Client: The target is a DUF4367 domain-containing protein from Bacillales: MSDLNGNENDQLEIFFINKELPRNHYSILIQPIEYGLEFREEQIEQKNILEDGNESIYTTTVFLGFNLLVFEKDGWQYILSIDKRNSDIVTKEVLLQIANSIK

The starting nanobody, numbered sequentially along its chain, is: QVQLQESGGGLVQAGGSLRLSCTTSGLDIIIQSVSWFRQAPGEEREFVGAILAGVGLTDYADSVKGRFTISRDNAKNTFYLQMNSLKTEDTAVYYCAARIRELRGGGEYEDYWGQGTQVTVSS

The predicted pose of the binder on its target:
Amino acid sequence: MSDLNGNENDQLEIFFINKELPRNHYSILIQPIEYGLEFREEQIEQKNILEDGNESIYTTTVFLGFNLLVFEKDGWQYILSIDKRNSDIVTKEVLLQIANSIK
Amino acid sequence: QVQLQESGGGLVQAGGSLRLSCTTSGLDIIIQSVSWFRQAPGEEREFVGAILAGVGLTDYADSVKGRFTISRDNAKNTFYLQMNSLKTEDTAVYYCAARIRELRGGGEYEDYWGQGTQVTVSS
Repeated sequence: MSDLNGNENDQLEIFFINKELPRNHYSILIQPIEYGLEFREEQIEQKNILEDGNESIYTTTVFLGFNLLVFEKDGWQYILSIDKRNSDIVTKEVLLQIANSIK
Repeated sequence: QVQLQESGGGLVQAGGSLRLSCTTSGLDIIIQSVSWFRQAPGEEREFVGAILAGVGLTDYADSVKGRFTISRDNAKNTFYLQMNSLKTEDTAVYYCAARIRELRGGGEYEDYWGQGTQVTVSS
């Protein structure tokens, strides 16, 4: 929220786009939790507890072309995304491994 | 009160370009996503593309990938659909839809739709 009542603009818009594997595009998007995504129950495909105890949400139905793994840490929402055309390589399990590597 | 209004439609020759605007009105709102849909006469409404407003991730239908781009102007609470290399099959009424939460009163996210804007592509 940065409208009339505030000057808060803590959105972090710099994201890693992995070019090491051209068919293996994924991104890590980070934003303040107050502006974060909220999911309907039918959109939540699976919940997993990360190694640090934070809950993650896996969804394949928010976007037509992307699967998402979403979790919160220290007031920030992390959104890991993968183009569905590459989901046979960057699976949910790979996304969980990436999430667990973020300290 | 939250409202969406599309603008920028019109008549254009095939191969040309148009930019549609979807302007949100209302104070103290959070916009989660904006989607564009289109409906040709006699057809069902079809998804064109969408953007997650906070992080800027976009998604497009295959029929428009590479030709259409969605963007946002945060200063104006306005979202754009840039349509390039237009074809006669792009002729339709274009609608924007948004998932928006009003902060006053602790509201939940709701879906809002604009009234549509006509795009006509002539050969």

Consultant: All structures and binding changes here come from computational prediction, with nothing measured at the bench.

Client: What do G54Y, V55L and D59I in the binder's CDR2 do?

Consultant: The starting design has no reliable placement on the target, so its contacts are unknown. Predicted binding is reduced. The mutant cannot be placed reliably either, leaving no contacts to explain why.

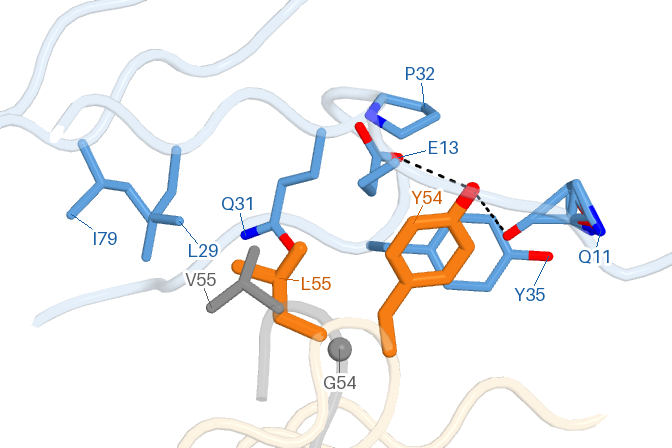
Edits V55L and G54Y near target Q11, E13 and L29, with old side chains gray, new ones orange and target residues blue. Throughout, dashed lines are the polar contacts of just the one model drawn; some don't hold up in repeat predictions, and the text doesn't count them.

Client: What about V55F and G56S in CDR2, with Y109F in CDR3?

Consultant: Again, the old residues have no known partners. Predicted binding is greatly improved, and this becomes the baseline, the design that further edits build on. F55 lies against target Q11, L12, E13, L29 and Q31, mostly strand residues. S56 hydrogen-bonds to target E13 through backbone and side chain, while F109 meets target Y35. A broad ring beside a small hydrogen-bonding residue plausibly anchors CDR2, though no edit can take sole credit.

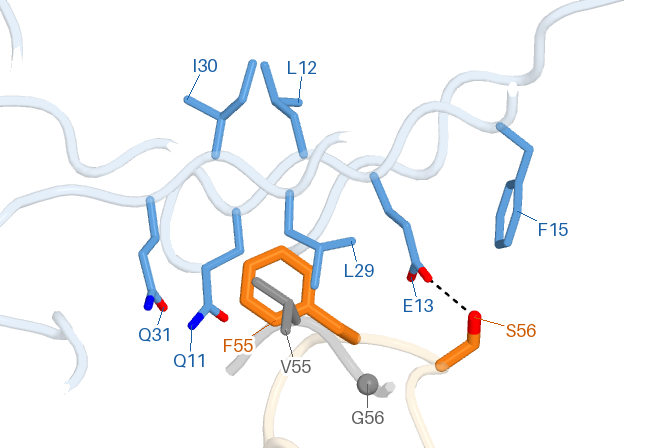
V55F and G56S beside target Q11, E13, L29 and Q31.

Client: And S33I, alone in CDR1?

Consultant: S33 has no lasting contact with the target. The edit improves predicted binding and joins the baseline. I33 reaches target L37 and F63, probably burying a hydrophobic patch that serine leaves uncovered. The pose also shifts: binder F109 leaves target Y35, and binder R99 loses its salt bridge to target E38 and sits near the similarly charged target R40.

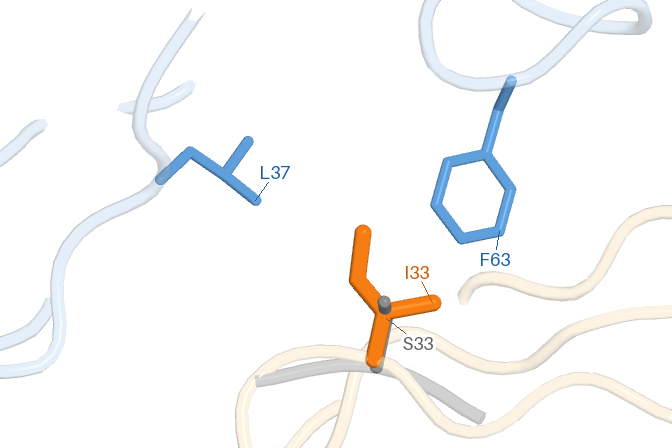
S33I with target L37 and F63.

Client: How does I31L in CDR1 fare with I51L and L52F in CDR2?

Consultant: I31 has no regular partner, I51 grazes target F63, and L52 rests against target L37 and F63. Predicted binding is sharply reduced, and the mutant has no dependable pose. Phenylalanine may be too bulky at 52, but either other edit could contribute.

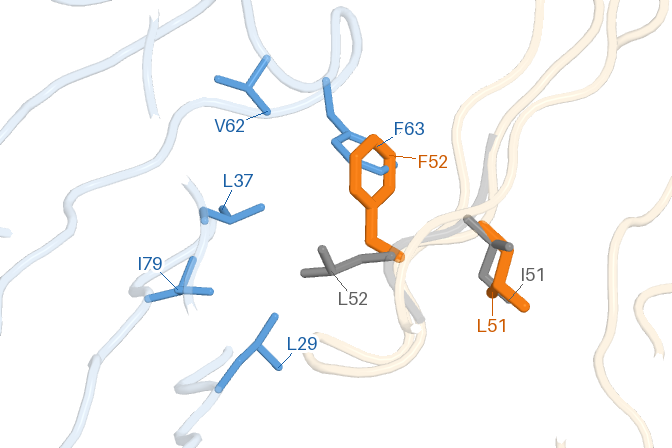
L52F and I51L overlaid on the baseline pose, near target L37 and F63.

Client: What happens with A50T and T58P in CDR2, plus R101H in CDR3?

Consultant: A50 sits against target F63, T58 brushes target F63 and F66, and R101 hydrogen-bonds to the backbone of target E34. Here predicted binding is greatly reduced, with no trustworthy placement. Histidine lacks arginine's reach and proline could distort the backbone, although the cause is not isolated.

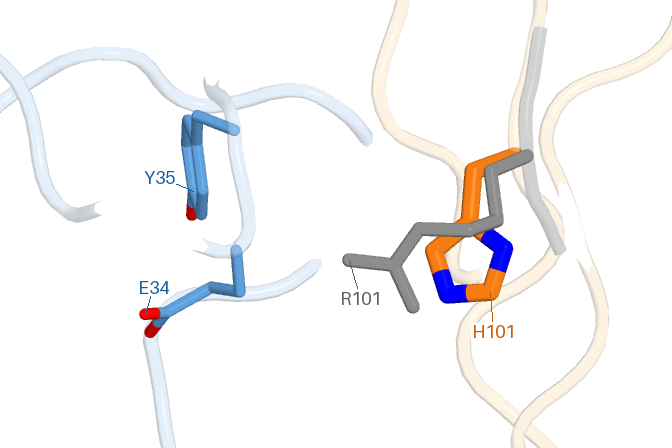
R101H overlaid on the baseline pose, near target E34 and Y35.

Client: What if F109Y restores the original CDR3 residue?

Consultant: F109 now leans on target E38. Predicted binding is essentially unchanged, so the baseline keeps phenylalanine. Y109 contacts target E38 and R40, with backbone hydrogen bonds to both and further bonds to target R40 and Q43. Binder R99 also moves clear of R40. The new bonds may only repay the cost of taking polar groups out of water.

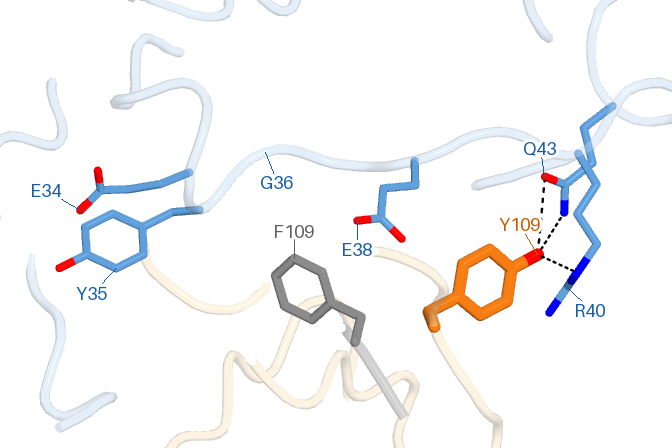
F109Y among target E38, R40 and Q43.

Client: How about L52T and S56D in CDR2, with L103Y in CDR3?

Consultant: L52 covers target L37 and F63, S56 hydrogen-bonds to target E13, and L103 just reaches target L4. This combination strongly reduces predicted binding and leaves the pose uncertain. Aspartate could repel E13, and threonine offers the hydrophobic patch less surface, so both are suspects.

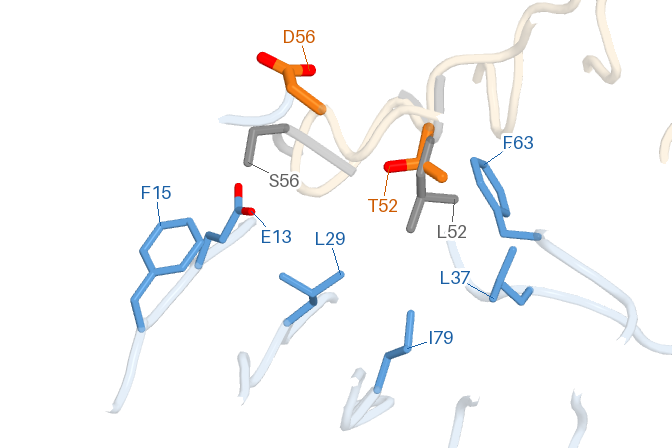
L52T and S56D overlaid on the baseline pose, near target E13, L37 and F63.

Client: And A50M and I51S in CDR2, with R101N in CDR3?

Consultant: A50 contacts target F63, I51 skims it, and R101 bonds to the backbone of target E34. Predicted binding is greatly reduced, and no convincing pose emerges. Methionine might crowd F63, serine might weaken the binder's own packing, or asparagine might fall short of E34.

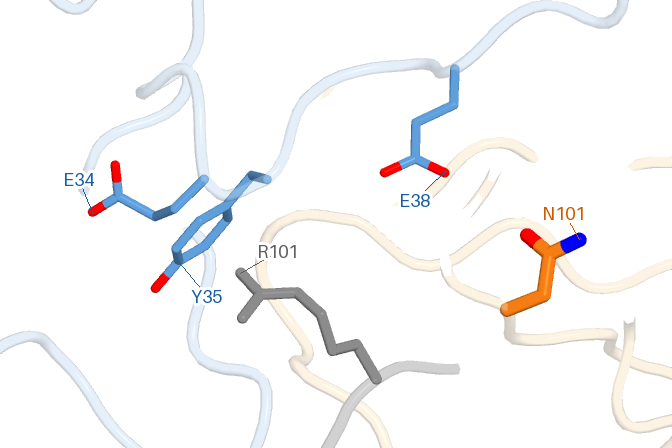
R101N overlaid on the baseline pose, near target E34, Y35 and E38.

Client: What comes of G54L in CDR2 with F109K in CDR3?

Consultant: G54 lightly touches target E8 and Q11, while F109 lies against target E38. The pair reduces predicted binding substantially. L54 meets target Y35, but K109 only grazes target E38 and R40, forming no salt bridge. Losing either the ring's surface or glycine's flexibility could be responsible.

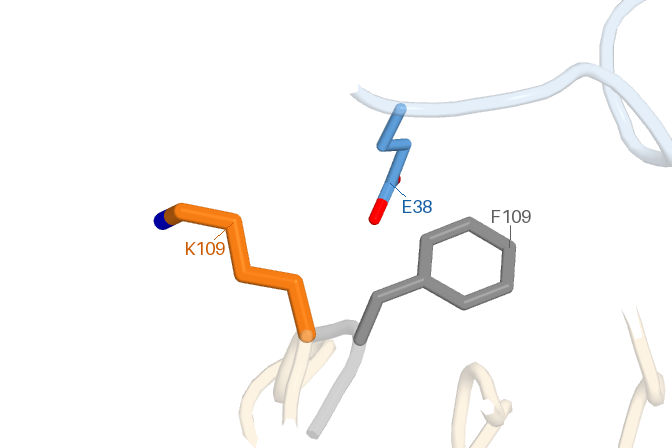
F109K near target E38, with the baseline binder overlaid on the mutant's pose.

Client: How does L52F do when paired with R101Y?

Consultant: L52 sits on target L37 and F63, and R101 bonds to the backbone of target E34. Predicted binding is heavily reduced, and the mutant has no reliable placement. Either ring could fit poorly where a more flexible side chain sits, but their effects cannot be separated.

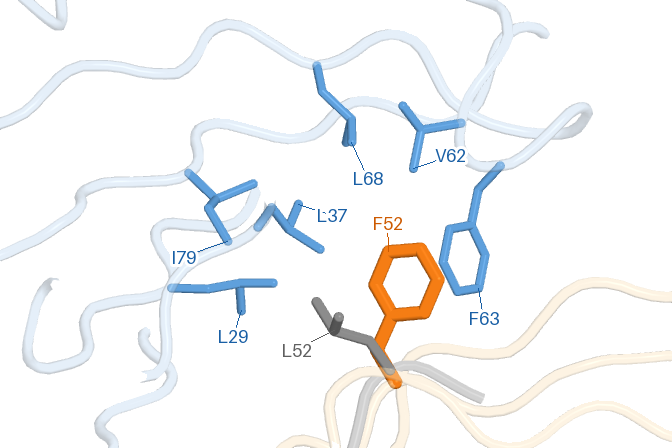
L52F overlaid on the baseline pose, near target L37, V62 and F63.

Client: What about I29L and I30R in CDR1, with S56R in CDR2?

Consultant: Binder I29 brushes target N5 and G6, binder I30 rests on target Y35, and S56 bonds to target E13. Predicted binding is much reduced. L29 in the binder has no stable contact, and R30 still meets Y35. R56 keeps the backbone bond to E13 but loses the side-chain bond, suggesting that fit may matter more there than opposite charge.

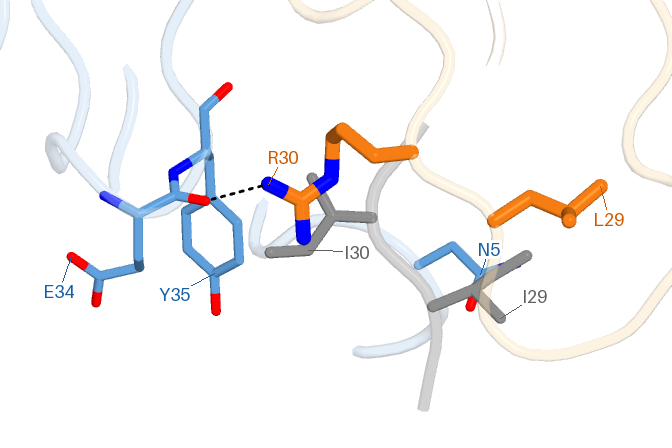
I30R and I29L near target N5, E34 and Y35.

Client: And R99Q with L103I, both in CDR3?

Consultant: R99 lies close to the positive charge of target R40, and L103 skims target L4. Predicted binding is improved, and both edits enter the baseline. Neither new residue keeps a regular target contact. Elsewhere, binder R101 gains contact with target E38 and a bond to the backbone of target G36, which binder Q32 gives up. Binder I33 trades target L37 for target V62. Relief of charge repulsion is a plausible reason, though L103I may contribute.

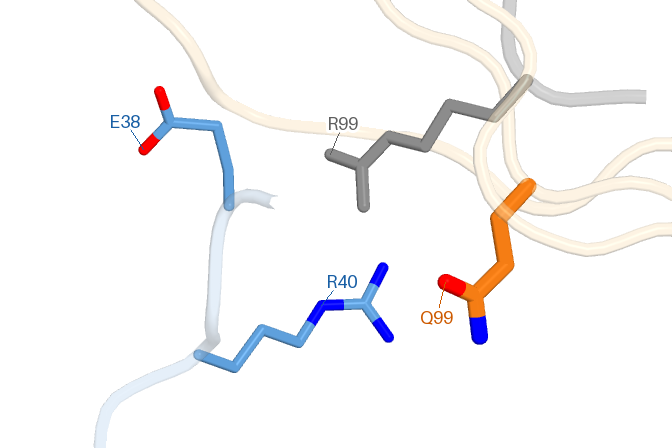
R99Q near target E38 and R40.

Client: What do I33T, G54L and R101K do, one in each CDR?

Consultant: Binder I33 covers target V62 and F63, and G54 grazes target Q11. R101 bonds to the backbones of target E34 and G36 and lies along target E38. Together the edits greatly reduce predicted binding. T33 only brushes V62 and F63, and L54 lightly touches target Q11, Q31 and Y35. K101 forms a salt bridge with E38 but loses both backbone bonds, and binder F109 no longer rests on target R40. The bridge probably cannot offset so much lost contact.

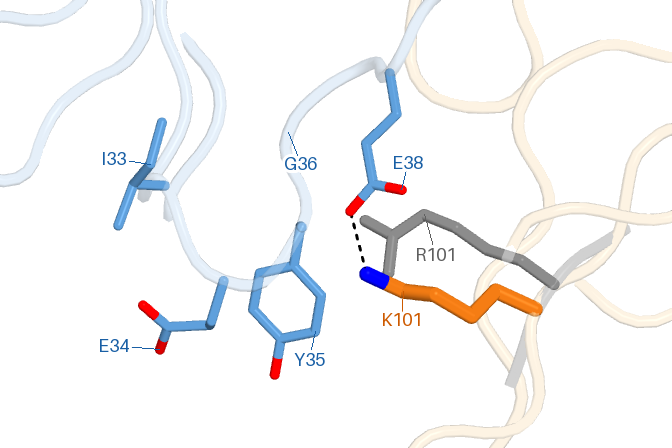
R101K beside target E34, G36 and E38.

Client: How about D59K in CDR2 with R101H?

Consultant: D59 touches target F63 and bonds to the backbone of target G65, while R101 engages target E34, G36 and E38. Predicted binding is sharply reduced, without a credible pose. Histidine may miss arginine's bonds, and lysine could be repelled by nearby target R85.

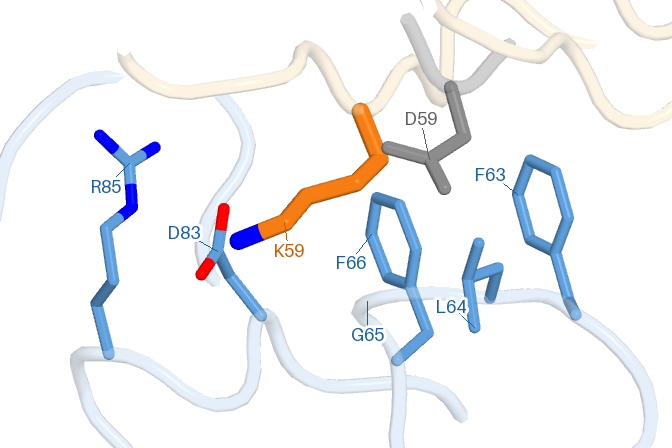
D59K near target F63, G65 and R85.

Client: What happens with S56G and R101K?

Consultant: S56 holds target E13 through backbone and side chain, and R101 bonds to the backbones of target E34 and G36. The result is strongly reduced predicted binding. G56 hardly reaches E13, and K101 again exchanges the backbone bonds for a salt bridge to target E38. Binder D59 gains contact with target L64, but binder I33 leaves target V62 and F109 leaves target R40. Losing hydrogen bonds at two sites likely loosens the interface.

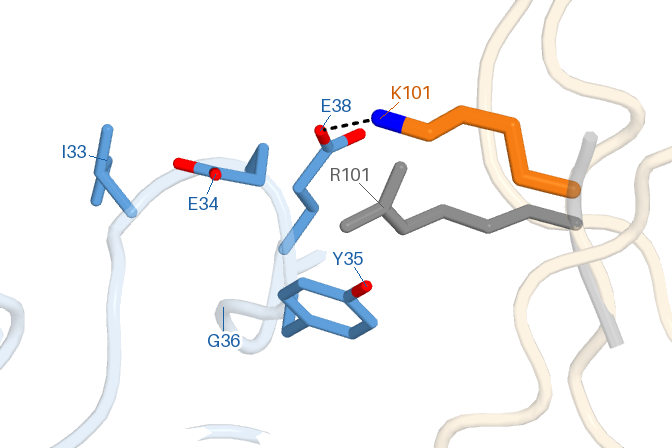
R101K with target E34, Y35, G36 and E38.

Client: And D59V by itself?

Consultant: D59 meets target F63 and bonds to the backbone of target G65. Predicted binding stays about the same, and the baseline retains aspartate. V59 loses that bond but lies against target F63 and L64, so hydrophobic contact may compensate.

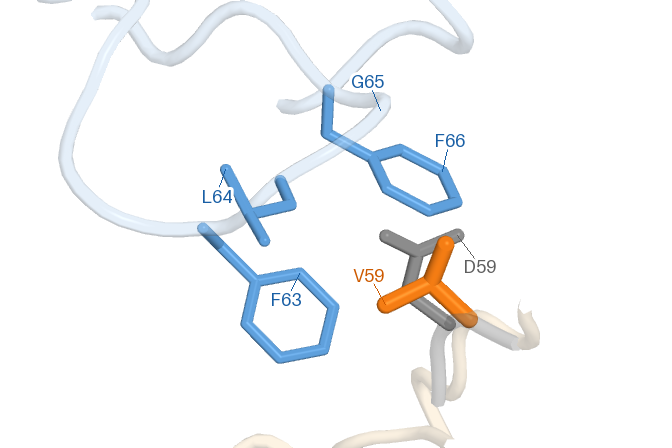
D59V beside target F63, L64 and G65.

Client: What about Q32H in CDR1, with G54A and L57M in CDR2?

Consultant: Q32 rests on target L37 and bonds to the backbone of target E38. G54 skims target Q11, and L57 nestles among target L29, F63 and F66. Predicted binding is greatly reduced. H32 touches L37 and E38 but bonds to the backbone of target G36 instead, A54 bonds to Q11 through its own backbone, and M57 trades target L29 for target S81. Binder R101 loses its bond to G36, and F109 its bond to target R40. Histidine may compete with R101, or methionine may fit the hydrophobic patch less well.

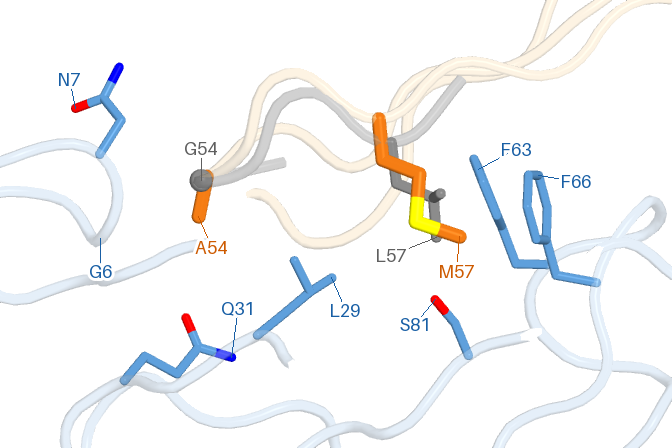
L57M and G54A near target L29, Q31, F63, F66 and S81.

Client: Which design comes out best overall?

Consultant: The one carrying S33I, V55F, G56S, R99Q, L103I and Y109F: QVQLQESGGGLVQAGGSLRLSCTTSGLDIIIQIVSWFRQAPGEEREFVGAILAGFSLTDYADSVKGRFTISRDNAKNTFYLQMNSLKTEDTAVYYCAAQIREIRGGGEFEDYWGQGTQVTVSS

Its predicted binding is greatly improved over the start, though confidence in the modelled interface is only moderate.

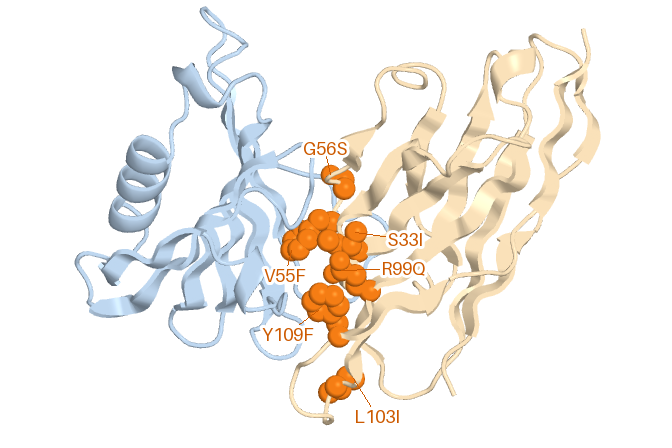
The final complex, with the target pale blue, the binder pale orange and side chains that differ from the start as orange spheres.

Client: So what does this target want from a binder?

Consultant: The predictions favor hydrophobic cover around target F63, supplied by binder I33, A50, L52 and L57, with isoleucine at 33 the only gain isolated by a single edit. They also favor an aromatic ring at binder 55 against the target's strands, serine at 56 bonding to target E13, and arginine at 101 reaching the backbones of target E34 and G36. Binder 109 accepts phenylalanine or tyrosine near target E38 and R40, and 59 accepts aspartate or valine. A neutral residue at 99 appears preferable beside target R40.

They disfavor replacing binder L52, S56 or R101, or enlarging A50 or G54, although these warnings all come from mutants with several edits. Above all, they suggest avoiding edits that give up a well-placed hydrogen bond merely to pair opposite charges.